# Minibinder mutations at a phage tail protein interface

The target was a phage tail protein, with this sequence: MAKKKPDLRALALAPNAGFRSKTVTVPEWGDVTVTLREPSAEAWGHWQAMTLPKEGEEDTTLSIAEKTHRNIRGDVVLFIDVLRDENGDPVFTEDDIDTVADIYGPVHSRLLHQALELMASQADAEKK

Starting minibinder: SSISEEELEEEEEKITEKKTNIVMAILFEKMKKFSGSRAEMKRALFRLAIKYALKLGQFNDIMRKVLIRMRKLGIDLLSESDQ

Every structure and effect described here was predicted, and none rests on a binding measurement.

## The target's helical surfaces

Trial 1 was E12R+E13M+L54F, and its predicted annotation was strongly affinity-reducing. In the starting binder, E12 had grazed target I64, and E13 had formed a salt bridge with target K67 while lying near the like-charged target D59. Binder L54, on helix 2, had rested against target H113, L116 and E117. The variant could not be placed on the target with confidence, so there were no new contacts to compare. A bulky ring may have crowded the site at 54, or arginine may have been unwelcome near target K67, but no single mutation could be blamed. The starting design remained the incumbent, the best design so far.

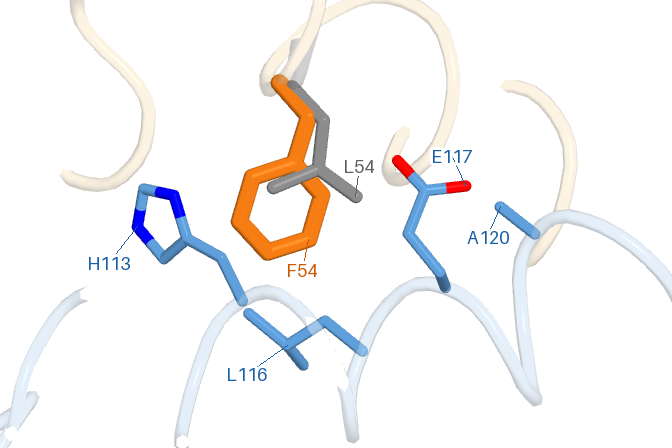
L54F near target H113, L116, E117 and A120, with the variant laid onto the earlier pose, the old side chain gray, the new one orange and target residues blue. These views use one predicted model apiece and draw its polar contacts as dashes; only those that persist from model to model count as bonds in the text.

In trial 2, M63L pushed predicted binding sharply downward. Methionine and leucine both lay against target W47 from binder helix 3, but with leucine the pose shifted. Binder E9, E13 and F46 lost their contacts with target I64, K67 and M119, respectively. Meanwhile binder I50 reached target L116 and A120, and binder R64 gained a hydrogen bond to target N71. Leucine's forked end may have fitted poorly where flexible methionine could adapt. The mutation was dropped.

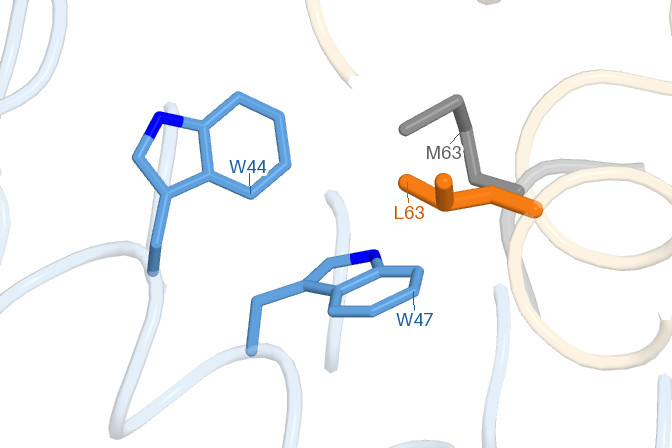
M63L beside target W44 and W47.

Trial 3 applied L67Y, which yielded a binder predicted to be tighter. Leucine at this helix 3 position had touched target W47. Tyrosine instead lay against target Q48 and L52 and formed a hydrogen bond to Q48. Binder R71 gave up its own hydrogen bond to that glutamine, while binder R64 gained one to target N71. A ring with a polar tip plausibly suited a patch where an amide sat beside a hydrophobic side chain. The L67Y design became the incumbent.

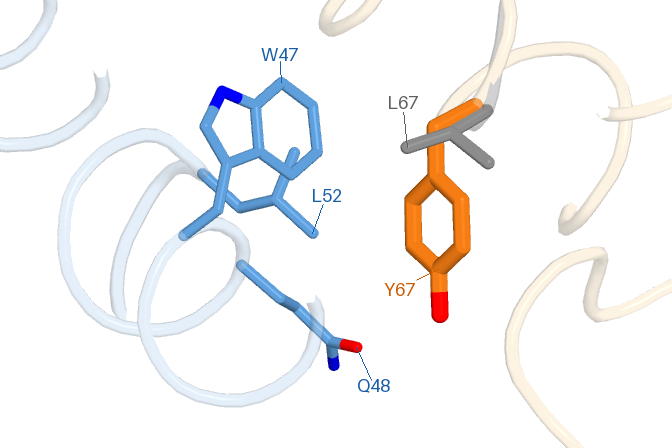
L67Y among target W47, Q48 and L52.

## The binder's periphery and helix 1

For trial 4, F34N+R38E+Q58G, no effect on affinity was expected. Binder positions 34 and 58 lay in loops and 38 in helix 2, and none had a lasting target contact before or after. Elsewhere, binder D61 gained a salt bridge with target R70, and binder E9 a hydrogen bond to the backbone of target I64. Binder R64 moved onto target W47 and away from P53 and N71. These rearrangements brought no apparent net benefit, and the incumbent stayed.

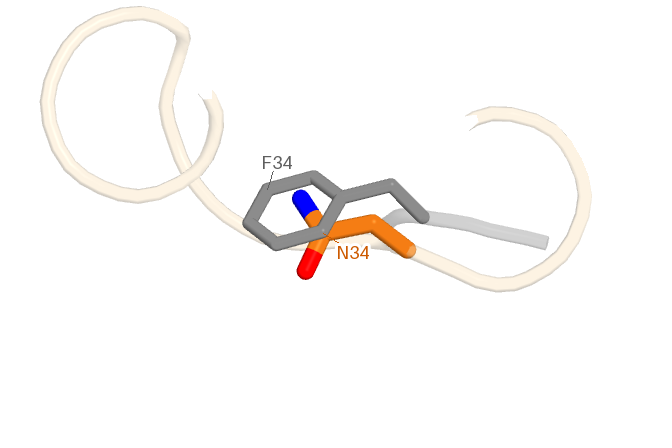
F34N, with no target residue near enough to draw.

Judged against the incumbent, the N21D variant of trial 5 had a predicted hold that was neither firmer nor looser. Neither side chain at this helix 1 position engaged the target, which probably explained why the added charge mattered little. A salt bridge appeared between binder R47 and target E126 without improving the result, and N21D was not kept.

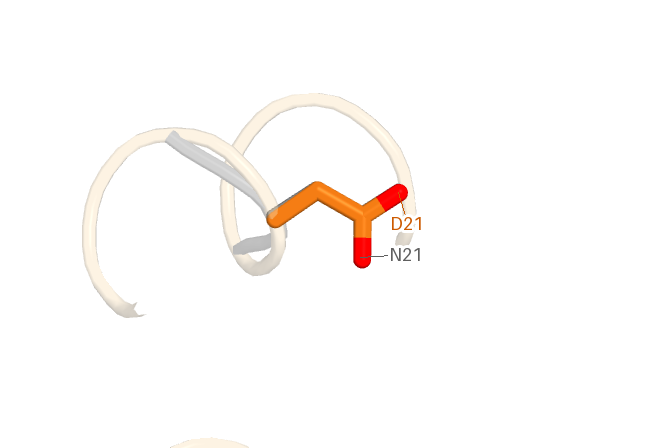
N21D, with no target residue close enough to show.

Trial 6, E9A, was annotated as strongly affinity-reducing in the prediction. Binder E9 had leaned on target I64, whereas alanine made no stable contact and the pose shifted. Because the original contact was packing and not a salt bridge, the length of the glutamate may have mattered more than its charge, helping to seat helix 1. E9 was retained.

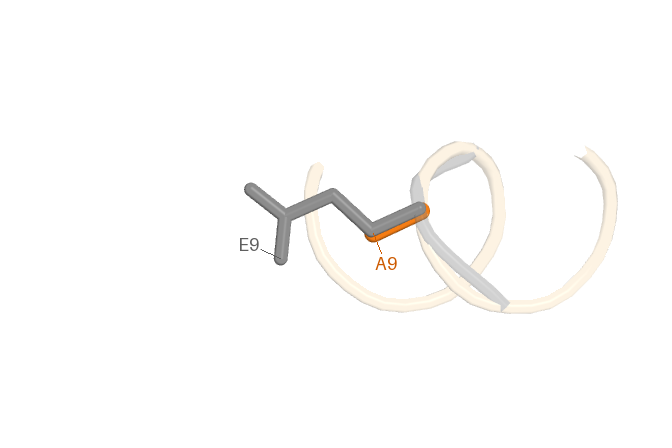
E9A, with the old binder laid onto the new pose and no target residue near enough to draw.

## Helix 3 and the surface around target D59

Trial 7's I68Y pushed predicted binding downward. Binder I68 had sat against P53 and D59 in a target loop. Tyrosine lost both contacts and formed a hydrogen bond to target E58 instead. An exposed hydrogen bond, competing with water, was probably poor compensation for close packing. The incumbent kept isoleucine.

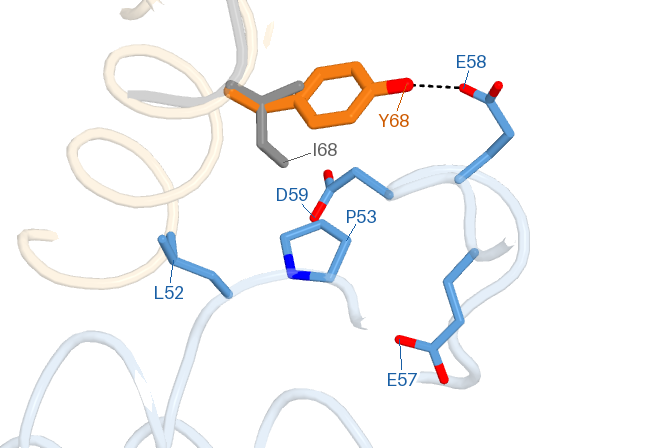
I68Y beside target L52, P53, E57, E58 and D59.

M63V, applied in trial 8, yielded a binder predicted to be equivalent to the incumbent. Valine preserved the contact with target W47, and binder I50 gained one with target L116. This qualified the lesson of trial 2, since the position did not require methionine or exclude all branching. Valine's shorter reach may have avoided the fit problem of leucine, although the two were tested in backgrounds that differed at binder position 67. M63V was not carried forward.

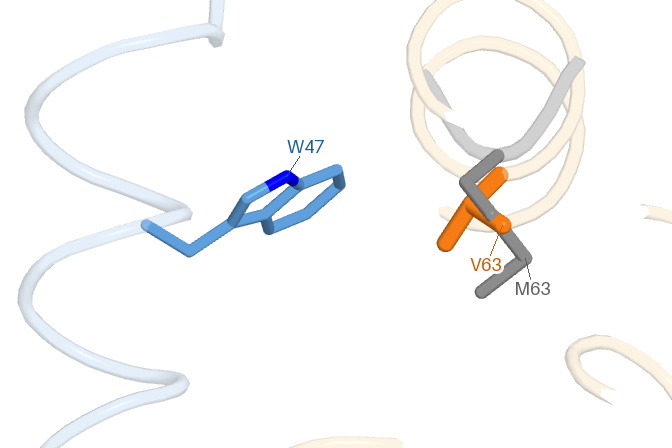
M63V against target W47.

Trial 9 combined E13I+I68R+L78A, with a detrimental predicted effect on affinity. Isoleucine at binder position 13 lost the salt bridge to target K67. Arginine at 68 stayed against target P53 and replaced packing on D59 with a salt bridge. Binder L78, in a loop, had covered target W44, W47 and Q48, but alanine reached only Q48. Uncovering the tryptophans was a plausible cost, though the trial could not separate it from the other changes. All three mutations were discarded.

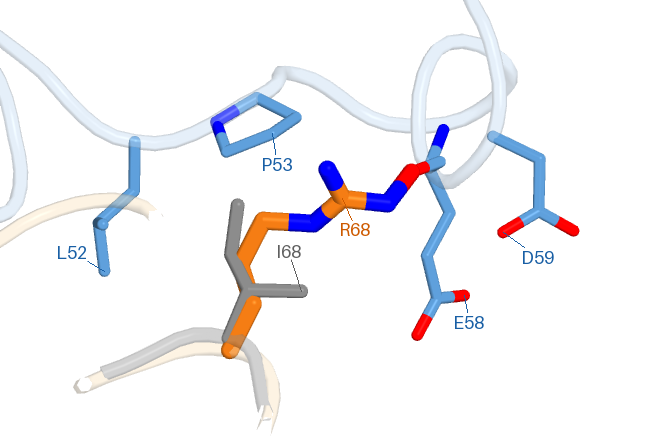
I68R near target L52, P53, E58 and D59.

In trial 10, the D61T variant's modelled hold on the target was looser than the incumbent's. Binder D61, on helix 3, had formed a hydrogen bond to target N71, which threonine only brushed. Losing that bond probably contributed, as may the removal of a negative charge near target K67 and R70. Aspartate stayed.

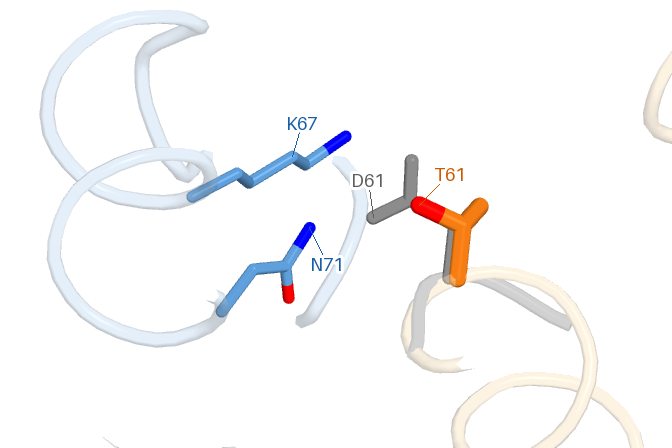
D61T facing target K67 and N71.

The predicted annotation for trial 11, E13R, was affinity-neutral. Reversing the charge at this helix 1 position removed the salt bridge with target K67, and arginine found no regular partner. That bridge therefore appeared dispensable, which made its loss an unlikely sole explanation for trials 1 and 9. The incumbent was unchanged.

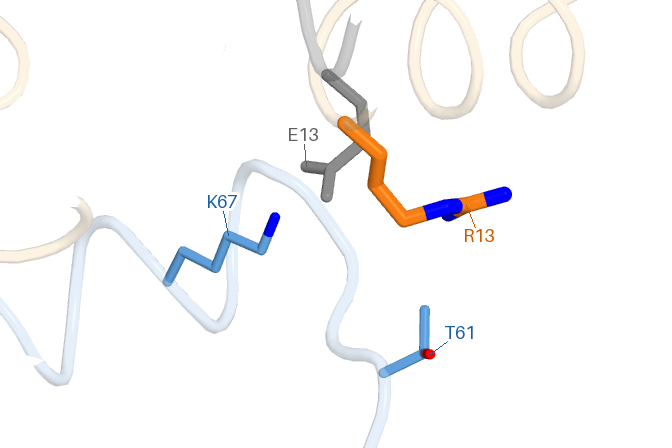
E13R near target T61 and K67.

R64N, in trial 12, moved predicted binding downward. Binder R64 had stretched from helix 3 across target L52, P53, D59 and K67, with a salt bridge to D59 and a hydrogen bond to N71. Asparagine touched only target T51 and L52, bonding to the backbone of L52. Binder K65 also lost its salt bridge to target D59. Relief from the like charge of target K67 did not make up the deficit, nor did new bridges from binder R47 to target E126 and binder D61 to target R70. Arginine's reach and charge both seemed useful here, and it was retained.

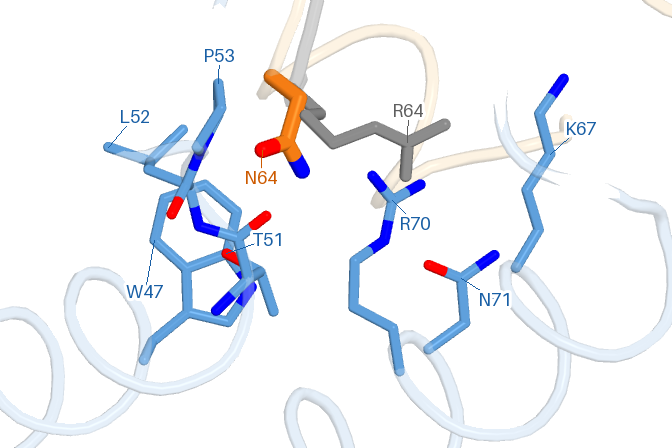
R64N amid target W47, T51, L52, P53, K67, R70 and N71.

## The interface rim and the patches at target I64, W44 and N71

Trial 13 applied S4E and yielded a binder predicted to be much looser. Binder S4, in the N-terminal loop, had made no persistent target contact, yet the variant had no reliable bound pose. The contacts did not explain this result. Serine often caps the start of a helix, so an indirect effect on helix 1 was possible but unproven. The mutation was rejected.

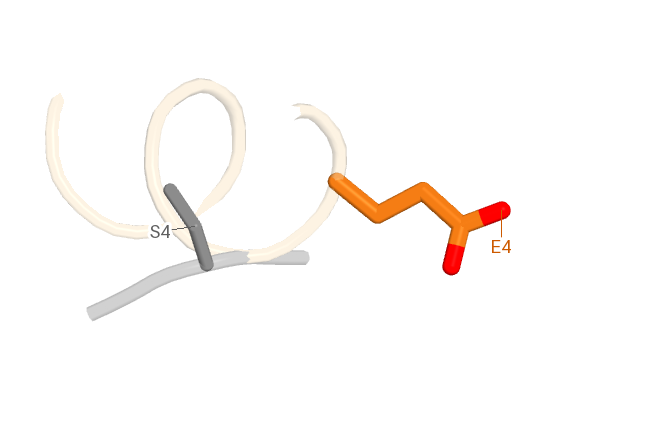
S4E, with the variant laid onto the earlier pose and no target residue close enough to draw.

No effect on affinity was expected from R71S in trial 14. Since L67Y, binder R71 on helix 3 had only skimmed target Q48 and L52, and serine lost even that. With binder Y67 supplying the hydrogen bond to Q48, the arginine apparently had little left to contribute. The incumbent stayed.

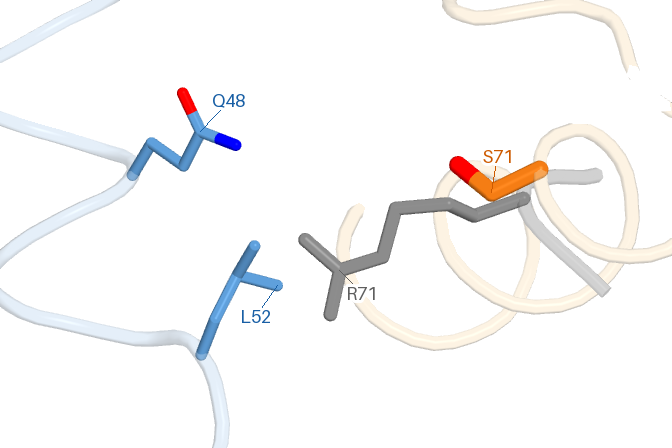
R71S near target Q48 and L52.

Trial 15 introduced E12Y+Q58M+E80Q, and the variant's predicted hold was firmer than the incumbent's. Binder E12 had lacked a stable contact in the incumbent, whereas tyrosine lay against target I64 and K67. Binder loop positions 58 and 80 stayed clear of the target before and after. Binder E9 gained contact with target S63, binder D61 formed a salt bridge with target R70, and binder R64 moved onto target W47 and away from P53 and N71.

The tyrosine offered the most direct explanation, because an aromatic ring can cover both an isoleucine and the hydrocarbon stem of a lysine. The D61 and R64 rearrangements had also appeared in trial 4 without benefit. Still, no variant isolated E12Y, so the gain belonged to the set, and all three mutations entered the incumbent.

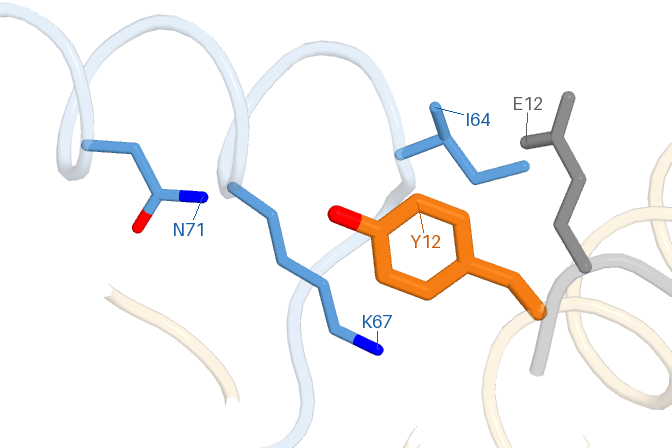
E12Y beside target I64, K67 and N71.

Trial 16, F46M, was annotated as affinity-neutral by prediction. Binder F46, on helix 2, had spanned target W44 and M119, while methionine touched only W44. Binder I50 gained contact with target L116, and binder R47 lost contact with target A123. The patch seemed to accept a flexible hydrophobic side chain in place of a ring, perhaps helped by the adjustment at I50. F46M was not adopted.

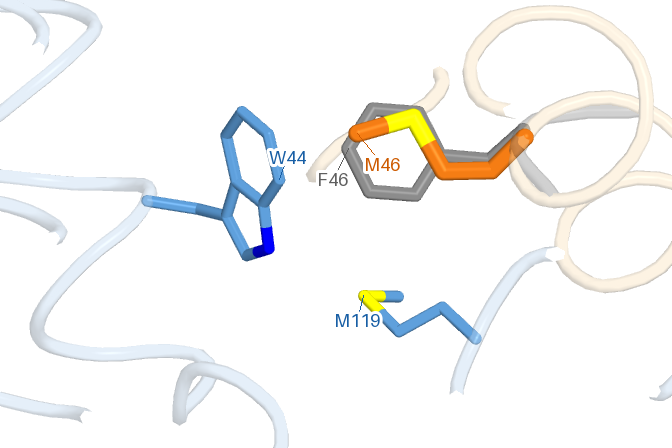
F46M next to target W44 and M119.

In trial 17, D61Q pushed expected binding downward. Binder D61 now had both a salt bridge with target R70 and a hydrogen bond to target N71. Glutamine lost these and only grazed N71, and a new contact between binder L8 and target I64 did not compensate. Together with D61T, this suggested that polarity alone was insufficient and that the site suited a short, negatively charged side chain. The incumbent kept D61.

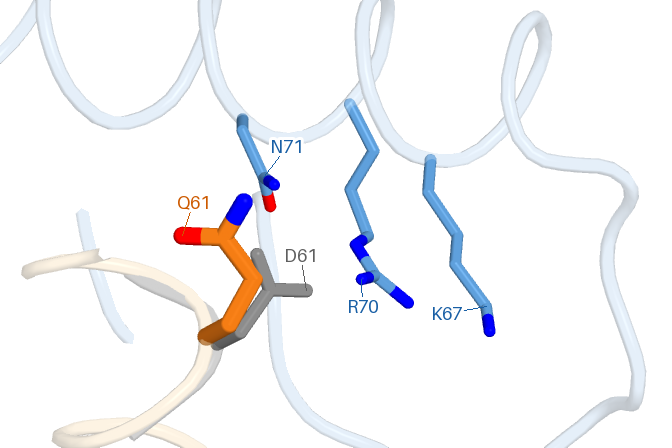
D61Q facing target K67, R70 and N71.

## The resulting interface

The best design overall came from trial 15 and carried E12Y+Q58M+L67Y+E80Q. It was predicted to bind far better than the starting design, with a confidently modelled interface.

Its sequence: SSISEEELEEEYEKITEKKTNIVMAILFEKMKKFSGSRAEMKRALFRLAIKYALKLGMFNDIMRKVYIRMRKLGIDLLSQSDQ

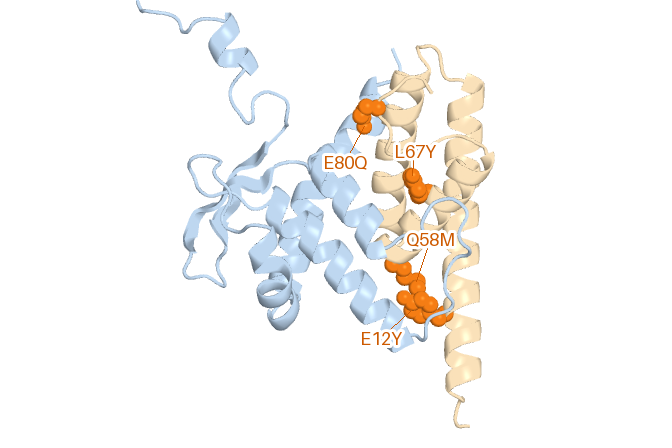
The whole final complex, with the target pale blue, the binder pale orange and the side chains that differ from the start as orange spheres.

The predictions favored hydrophobic cover over target W44, W47, L116 and M119, supplied by binder F46, I50, L54, F59, M63 and L78. Methionine was tolerated at binder position 46 and valine at 63. Polar contacts bordered this core: binder N60 bonded to target W47, N71 and D75, binder R47 paired with target E38 and E126, and binder K51 paired with target D124. Those three positions were never mutated, so their importance was inferred from the structure alone.

On binder helix 3, the predictions favored aspartate at 61 for target R70 and N71, a long positive side chain at 64 for target D59 and its neighbors, tyrosine at 67 for target Q48 and L52, and isoleucine at 68 for target L52 and P53. On helix 1, they favored keeping E9 against target I64 and supported Y12 over target I64 and K67, though only as part of a combination. Binder positions 13, 21 and 71 accepted the single substitutions tried.

The predictions most strongly disfavored M63L, E9A, S4E and the combination E12R+E13M+L54F. They also counted against neutral replacements for binder D61, asparagine at 64, tyrosine at 68 and E13I+I68R+L78A. New salt bridges and hydrogen bonds did not reliably help, and both predicted gains came with added packing against the target.